# Fitting an antibody to an acyl carrier protein

A surface that mixes carboxylates with exposed hydrophobic side chains poses an awkward problem: a binder has to cover the greasy parts without stripping water from charges it cannot pair. The site on this acyl carrier protein from Cytophagales was of that kind, and the binder was an antibody Fv.

Target sequence: MDTKSRVTDILASFGINASQLSGDAHFTRDLGLDSLDTVDLIMQLEQTFGIRIPDEDYPKLTTFQGVLDYLAQEHHAEVAA

Starting Fv: VH: QVQLQESGPGLVKPSETLSLTCTVSGFSVSYARWHWVRQAPGKGLEWLGVIASNGTTAYNTPFTSRLTISVDTSKNQFSLKLSSVTAADTAVYYCARSKGRAIVHWGQGTLVTVSS VL: EIVLTQSPDFQSVTPKEKVTITCRASQSVRQFLHWYQQKPDQSPKLLIKHASILESGIPSRFSGSGSGTDFTLTINSLEAEDAATYYCQQSDSSPYTFGQGTKLEIK

Here is the predicted structure of the unmutated complex.
């Protein structure tokens, strides 16, 4: 339904439940994602929201709040042809 | 509906390279992690390795010198090459898709026999 | 490498009974433990992910529990179609590993 719920569902695929997502918990430092997970997370966000996330934006996507802020501020509904 | 289908020779001679391709349909190879898993006849499952969409790989320790996993996005395929095979490499080979940390789709499997 | 040891290796079970299969990891895998069912001549099928989360489309008689090193798959009221080999698998750290399998047969 809303953006927060959809991102939470994506993070559940990495074994992260909603209780772990409070505050500014960092995906790799605090929540245990590795480099393969990080690639997978970006790809799932692109697919779920129909957007392209350029490599230069990856540093903005290291926390749950950072992902929510990115999706709210930068609306790139463009799907690659 | 996501489908994975293994293809390749069913018989490989000792010391040669085993080469398999997994054709993915109903899903883009760019949006998941892709695994190879094998099962020797009458035995359990053995994870071989994984490739992420950016080409990053991780291989099971005994295979690091012999195994290559690669992706061909233009054909929506990923592949396995296992060099210097012996009879111990006879197994059913499965390709698989994971979503996050769990494998959620498996191919049908293909038997590869290593014999002279 | 993390070794997963399942128990029992084999069990013959009467329909409608409760079945419990255990998986012990040689070190903590946190919640990154998954259960698969493999019927004869078929590919494995995911049952339980992340220790306790039932995969969509899997009957509710299957459940999983545990964290860290000790995990359990439970089948409440076994059905004849549940005759299969069951594998646990960890994805906490590379190399990912499977348990040796538990074969269930129907009496």
């Amino acid at each position: 339904m809303d953006t927060k719920s959809r991102v939470t569902d994506i993070l559940a695929s990495f074994g992260i439940n909603a209780s772990q997502l409070s505050g500014d918990a960092h995906f790799t430092r605090d929540l245990g994602l590795d480099s393969l997970d990080t690639v997978d997370l970006i790809m799932q966000l692109e697919q779920t929201f129909g957007i392209r996330i350029p490599d230069e934006d990856y540093p903005k996507l290291t926390t749950f709040q950072g992902v929510l802020d990115y999706l709210a501020q930068e609306h790139h509904a463009e799907v690659a042809a | 509906q996501v489908q994975l289908q293994e293809s390749g020779p069913g018989l490989v001679k000792p010391s040669e390279t085993l080469s398999l391709t997994c054709t993915v349909s109903g899903f883009s190879v760019s949006y998941a992690r892709w695994h190879w898993v094998r099962q020797a006849p009458g035995k359990g499952l053995e994870w071989l390795g994984v490739i992420a969409s950016n080409g990053t790989t991780a291989y099971n320790t005994p295979f690091t010198s012999r195994l290559t996993i690669s992706v061909d996005t233009s054909k929506n395929q990923f592949s396995l090459k296992l060099s210097s095979v012996t009879a111990a490499d006879t197994a059913v080979y499965y390709c698989a898709r994971s979503k996050g940390r769990a494998i959620v789709h498996w191919g049908q499997g293909t038997l590869v026999t290593v014999s002279s | 490498e993390i070794v997963l040891t399942q128990s029992p290796d084999f069990q013959s079970v009467t329909p409608k009974e409760k079945v419990t299969i255990t998986c012990r990891a040689s070190q903590s895998v946190r919640q990154f433990l998954h259960w698969y069912q493999q019927k004869p001549d078929q590919s494995p099928k995911l049952l339980i992910k992340h220790a306790s989360i039932l995969e969509s489309g899997i009957p509710s008689r299957f459940s999983g529990s545990g964290s860290g090193t000790d995990f359990t798959l439970t089948i409440n009221s076994l059905e004849a179609e549940d005759a299969a080999t069951y594998y646990c698998q960890q994805s906490d750290s590379s190399p990912y590993t499977f348990g040796q399998g538990t074969k269930l047969e129907i009496k």

All structures and binding outcomes here were computed, not measured. Numbering runs sequentially along each chain. Antibody residues are marked heavy or light, and the rest are the target's. Each step was compared with the parent, the best design up to that point.

## Step 1: heavy T to S at position 56

Heavy T to S at position 56 made no real difference to predicted binding. The threonine had rested against target L36, which serine only grazed. The missing methyl group apparently mattered little, and the parent was kept.

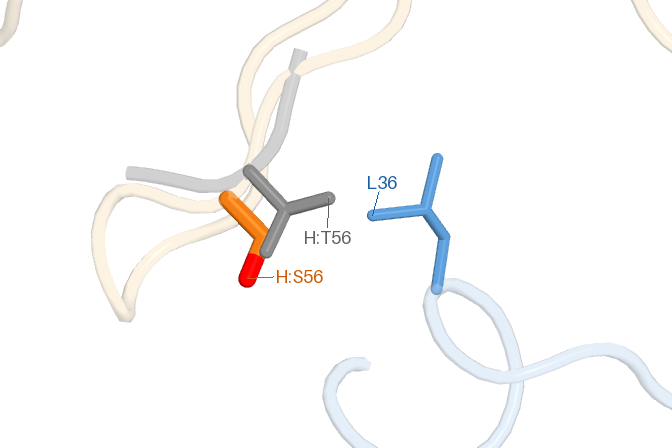
Heavy T to S at position 56, with the old side chain gray, the new one orange and target L36 blue. In every panel, a dashed line is a polar contact in that particular model; the discussion ignores those that don't recur across predictions.

## Step 2: light F to N at position 32

Light F to N at position 32 tightened the predicted hold and was carried forward. The ring had lain against target F14, whereas asparagine just brushed F14 and G15, and light Q31 lost its hydrogen bond to the G15 backbone. These thinner contacts did not explain the gain.

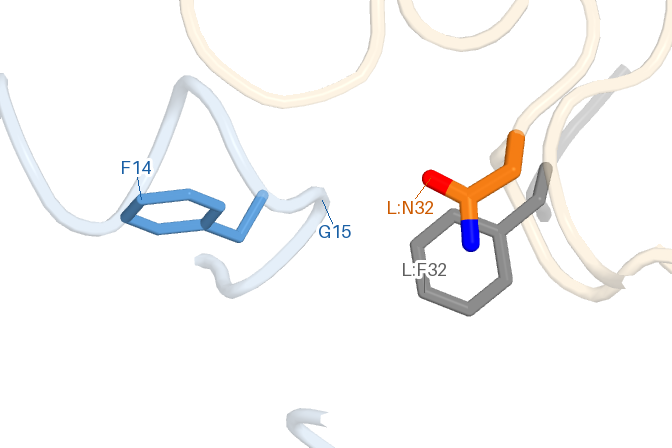
Light F to N at position 32, beside target F14 and G15.

## Step 3: heavy S to G at position 30, Y to P at position 31

With heavy S to G at position 30 and Y to P at position 31, the Fv was predicted to bind worse than the parent. Glycine gave up a faint contact with target M43, while proline still met M43 and Q47. Heavy F27 left Q47, though light R30 gained a hydrogen bond to the target L31 backbone. Either replacement could have altered the loop's shape, and neither was kept.

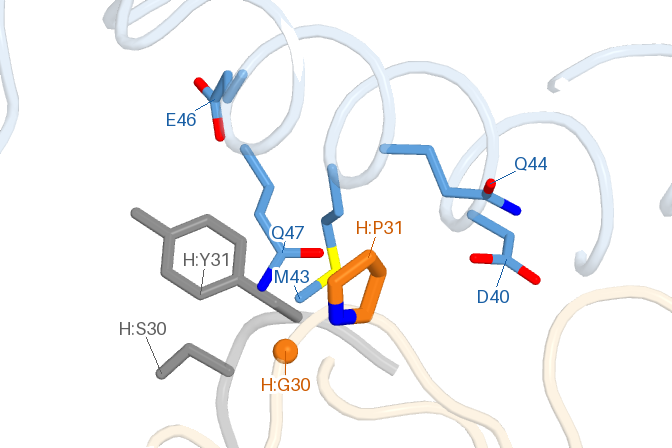
Heavy S to G at position 30 and Y to P at position 31, near target M43 and Q47.

## Step 4: heavy N to M at position 54

Heavy N to M at position 54 made the modelled binding worse and was dropped. Both side chains leaned on target V39, so the contacts offered no clear cause. Perhaps this loop position preferred a polar group.

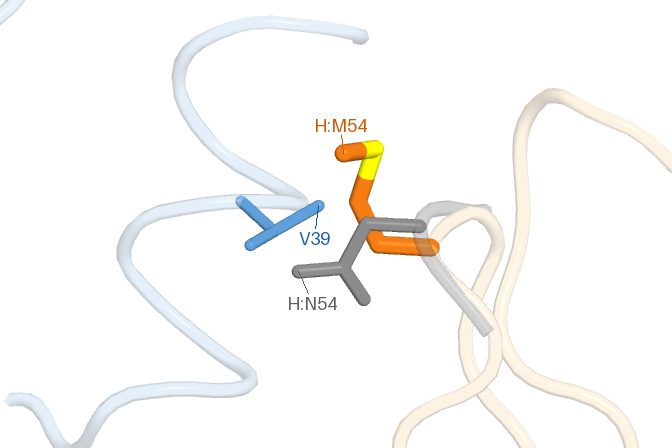
Heavy N to M at position 54, beside target V39.

## Step 5: heavy T to R at position 56, K to D at position 99

Heavy T to R at position 56 with K to D at position 99 left the predicted hold far looser, and the parent stood. Arginine kept the contact with target L36 and hydrogen-bonded to S35. Aspartate lost the lysine's packing against Q44 and scarcely reached S13.

Heavy S53 and light R30 gained hydrogen bonds, but heavy G100 lost its backbone bond to target D40, and heavy F27 came off Q47. New hydrogen bonds were evidently no guarantee of improvement, and neither replacement could be blamed alone.

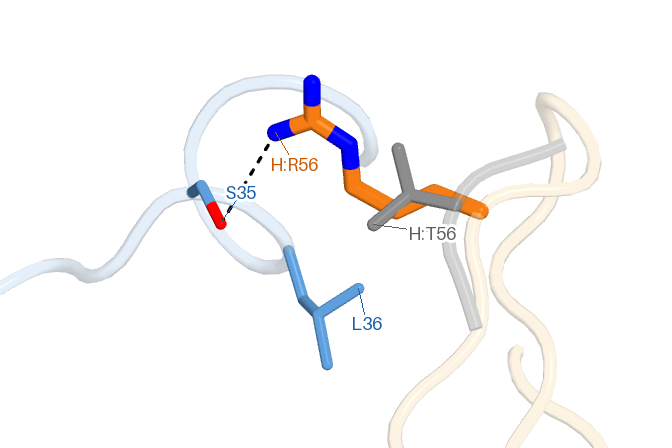
Heavy T to R at position 56, beside target S35 and L36.

## Step 6: heavy A to V at position 52

Heavy A to V at position 52 gave a design expected to bind better, which became the parent. Alanine had hardly reached target L36 and V39, while valine settled against both and against M43. Covering this hydrophobic helix face probably outweighed the packing lost between heavy K99 and target Q44, and between light H50 and target F14.

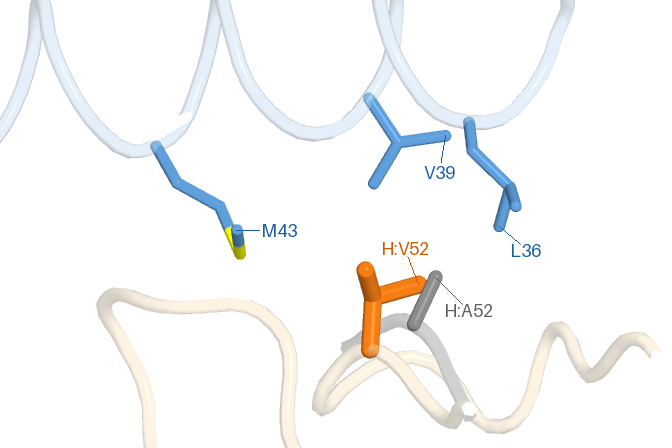
Heavy A to V at position 52, with target L36, V39 and M43.

## Step 7: heavy G to R at position 100

Heavy G to R at position 100 made predicted binding far worse and was discarded. The glycine backbone had hydrogen-bonded to target D40, but the variant could not be placed reliably on the target. There may simply have been no room for a long side chain.

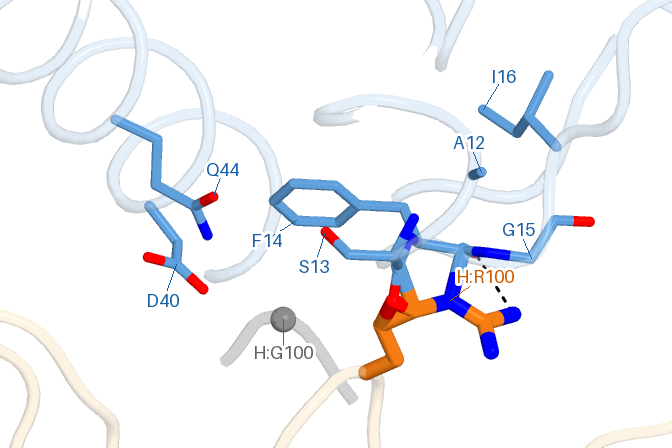
Heavy G to R at position 100, near target S13, F14, D40 and Q44.

## Step 8: heavy S to Y at position 30, light R to L at position 30

Heavy S to Y at position 30 with light R to L at position 30 left the computed hold about as it was. Where serine had skimmed target M43, tyrosine packed against M43 and E46 and hydrogen-bonded to the latter. Heavy Y31 also reached E46.

Leucine lost the arginine's slight contact with target L31 and G32, and heavy R101 lost its salt bridge to D34. Gains and losses may have cancelled, and neither replacement was kept.

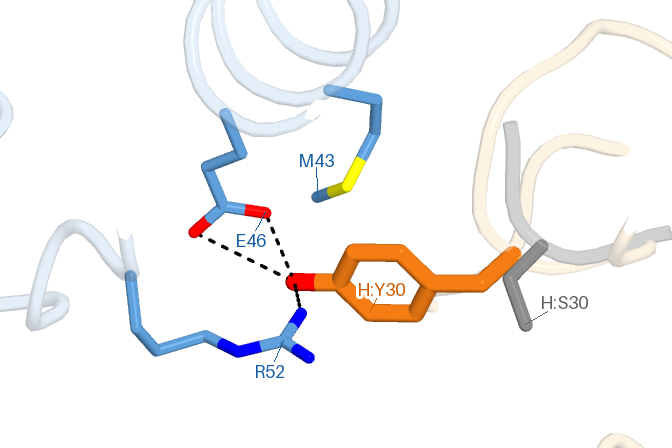
Heavy S to Y at position 30, with target M43, E46 and R52.

## Step 9: heavy V to M at position 52, K to D at position 99

With heavy V to M at position 52 and K to D at position 99, the Fv was predicted to bind better, and both were carried forward. Methionine kept valine's contacts with target L36, V39 and M43 and extended to D40. Aspartate, like the lysine, only grazed S13 and Q44.

Heavy N54 now met target M43, and heavy R101 and light R30 gained hydrogen bonds to the backbones of F14 and G32 respectively, while light H50 came off G15. Fuller packing by methionine was a plausible cause, but the replacements were not tested separately.

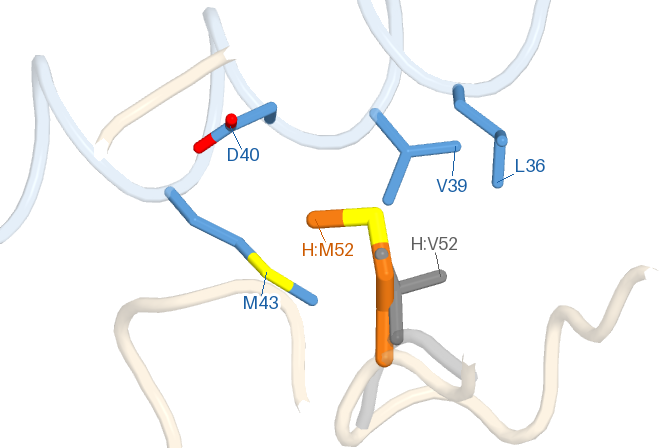
Heavy V to M at position 52, with target L36, V39, D40 and M43.

## Step 10: light Q to L at position 31

Light Q to L at position 31 made little difference to modelled binding, so glutamine stayed. Its hydrogen bond to target N17 gave way to glancing contacts with G15 and N17, while heavy D99 gained a bond to Q44. The N17 bond seemed either dispensable or compensated.

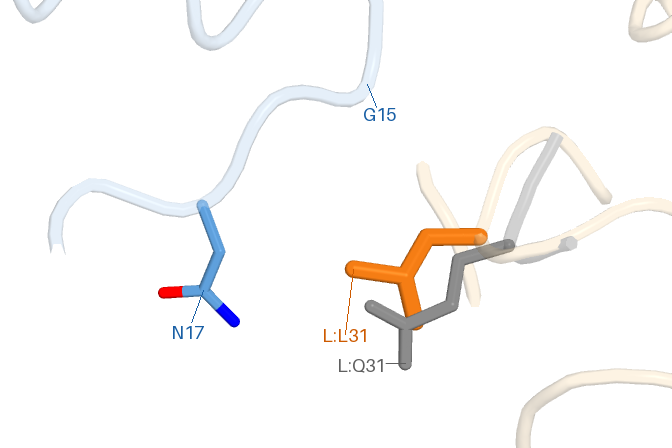
Light Q to L at position 31, beside target G15 and N17.

## Step 11: heavy N to E at position 54

Heavy N to E at position 54 left the predicted hold essentially unchanged and was not adopted. Glutamate lay against target V39 instead of M43, and heavy M52 also lost M43. The charge was tolerated despite the acidic target, perhaps because it could stay hydrated.

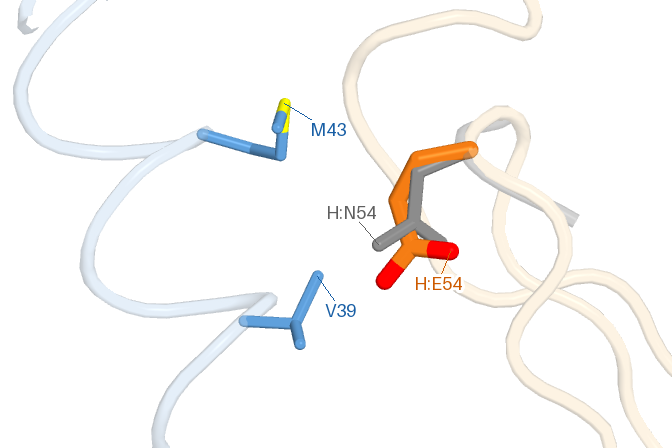
Heavy N to E at position 54, with target V39 and M43.

## Step 12: light H to V at position 50

Light H to V at position 50 gave an Fv expected to bind worse than the parent, so histidine stayed. Its ring had rested on target S13, whereas valine only skirted A12 and G15. A short, branched hydrocarbon probably lacked the reach or polarity to suit that serine.

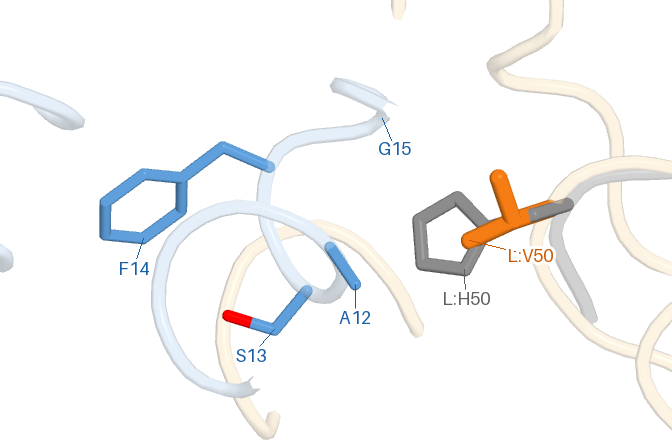
Light H to V at position 50, near target A12, S13, F14 and G15.

## Step 13: heavy Y to F at position 31

Heavy Y to F at position 31 made the Fv bind much the same in the prediction, and tyrosine was retained. Both rings lay across target M43 and Q47, suggesting that the hydroxyl added little.

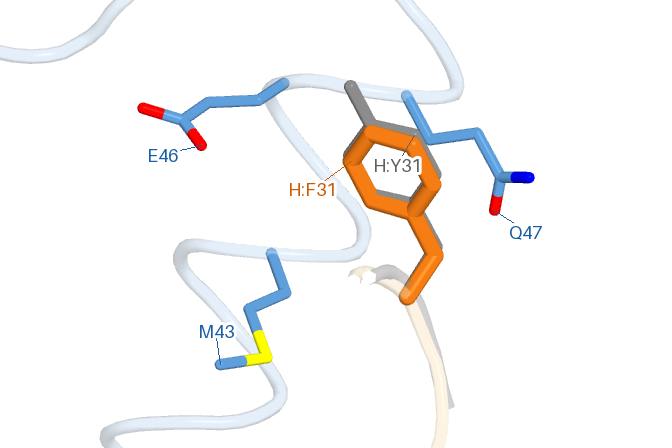
Heavy Y to F at position 31, with target M43, E46 and Q47.

## Step 14: heavy G to D at position 100, R to Y at position 101

Heavy G to D at position 100 with R to Y at position 101 greatly loosened the predicted hold and was rejected. No trustworthy binding orientation emerged. In the parent, arginine formed salt bridges with target D34 and D37, lay against F14, and hydrogen-bonded to the S13 and F14 backbones, while glycine sat near D40. Tyrosine could not supply that positive charge, and aspartate added an acid among acids. Either could have done the damage.

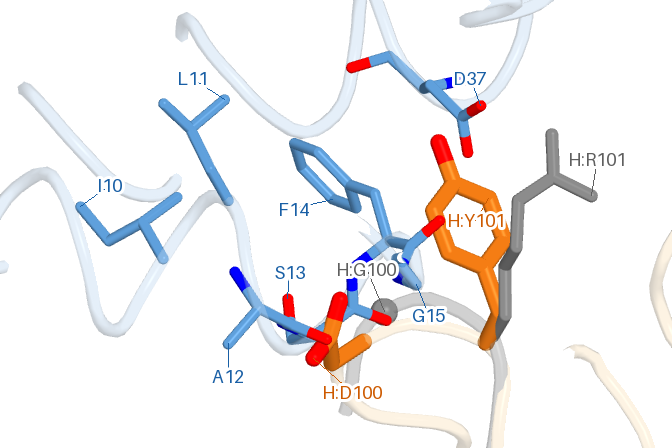
Heavy G to D at position 100 and R to Y at position 101, laid onto the parent's pose near target S13, F14 and D37.

## Step 15: heavy N to F at position 54

With heavy N to F at position 54, the Fv was predicted to bind far worse, and asparagine stayed. The ring met target V39 instead of M43, and heavy R101 lost its hydrogen bond to the F14 backbone. Glutamate had made the same switch harmlessly, while methionine had also hurt, so hydrophobic bulk seemed the likelier problem.

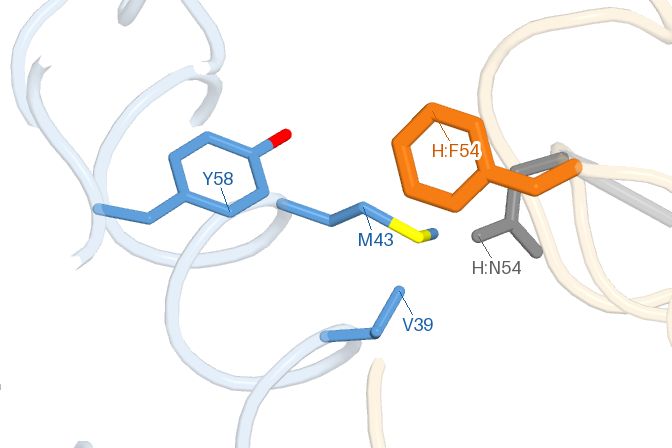
Heavy N to F at position 54, with target V39, M43 and Y58.

## Step 16: heavy R to F at position 33, S to V at position 53

Heavy R to F at position 33 with S to V at position 53 made computed binding far worse, and both were dropped. The variant's placement was uncertain. Arginine had lain along target L36 and formed salt bridges with D37 and D40, whereas serine had merely brushed M43. Lost charge pairing was a reasonable explanation, though valine's share was unknown.

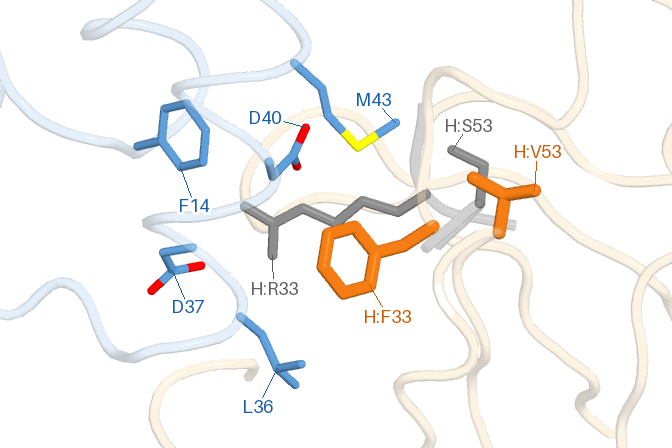
Heavy R to F at position 33 and S to V at position 53, near target L36, D37, D40 and M43.

## Step 17: heavy M to A at position 52, light I to T at position 53

Heavy M to A at position 52 with light I to T at position 53 left the modelled hold far looser, and the parent stood. Of methionine's spread across target L36, V39, D40 and M43, alanine retained only a touch of L36. Heavy N54 shifted from M43 to V39, and heavy R101 gained a hydrogen bond to the G32 backbone.

Neither residue at light 53 made lasting contact with the target. Lost packing fitted the lesson of step 6, although an indirect light-chain effect remained possible.

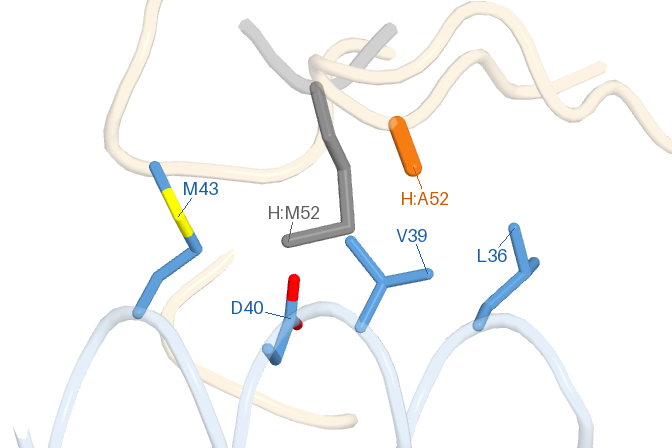
Heavy M to A at position 52, with target L36, V39, D40 and M43.

## The resulting design and what the target wants

The best design came from step 9, carrying light F to N at position 32, heavy A to M at position 52 and heavy K to D at position 99. It was predicted to bind far better than the start, with a confidently modelled interface.

Final Fv: VH: QVQLQESGPGLVKPSETLSLTCTVSGFSVSYARWHWVRQAPGKGLEWLGVIMSNGTTAYNTPFTSRLTISVDTSKNQFSLKLSSVTAADTAVYYCARSDGRAIVHWGQGTLVTVSS VL: EIVLTQSPDFQSVTPKEKVTITCRASQSVRQNLHWYQQKPDQSPKLLIKHASILESGIPSRFSGSGSGTDFTLTINSLEAEDAATYYCQQSDSSPYTFGQGTKLEIK

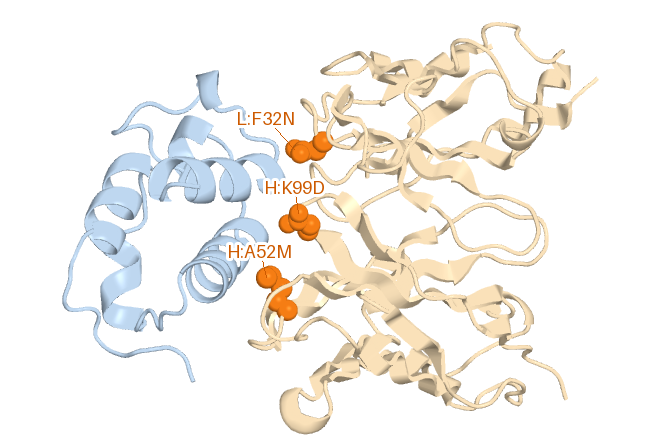
The final complex, with the target pale blue, the binder pale orange and the side chains that differ from the start as orange spheres.

The predictions favored charge pairing beside hydrophobic cover: arginines at heavy 33 and 101 for target D34, D37 and D40, and a nonpolar side chain larger than alanine at heavy 52 for L36, V39 and M43. Around that core, they favored an aromatic ring at heavy 31 against M43 and Q47, glycine at heavy 100, a polar residue at heavy 54, histidine at light 50 against S13, and asparagine over phenylalanine at light 32.

They argued against hydrophobic bulk at heavy 54, a long side chain at heavy 100, and designs lacking either central arginine, although those arginines were only ever replaced alongside another residue.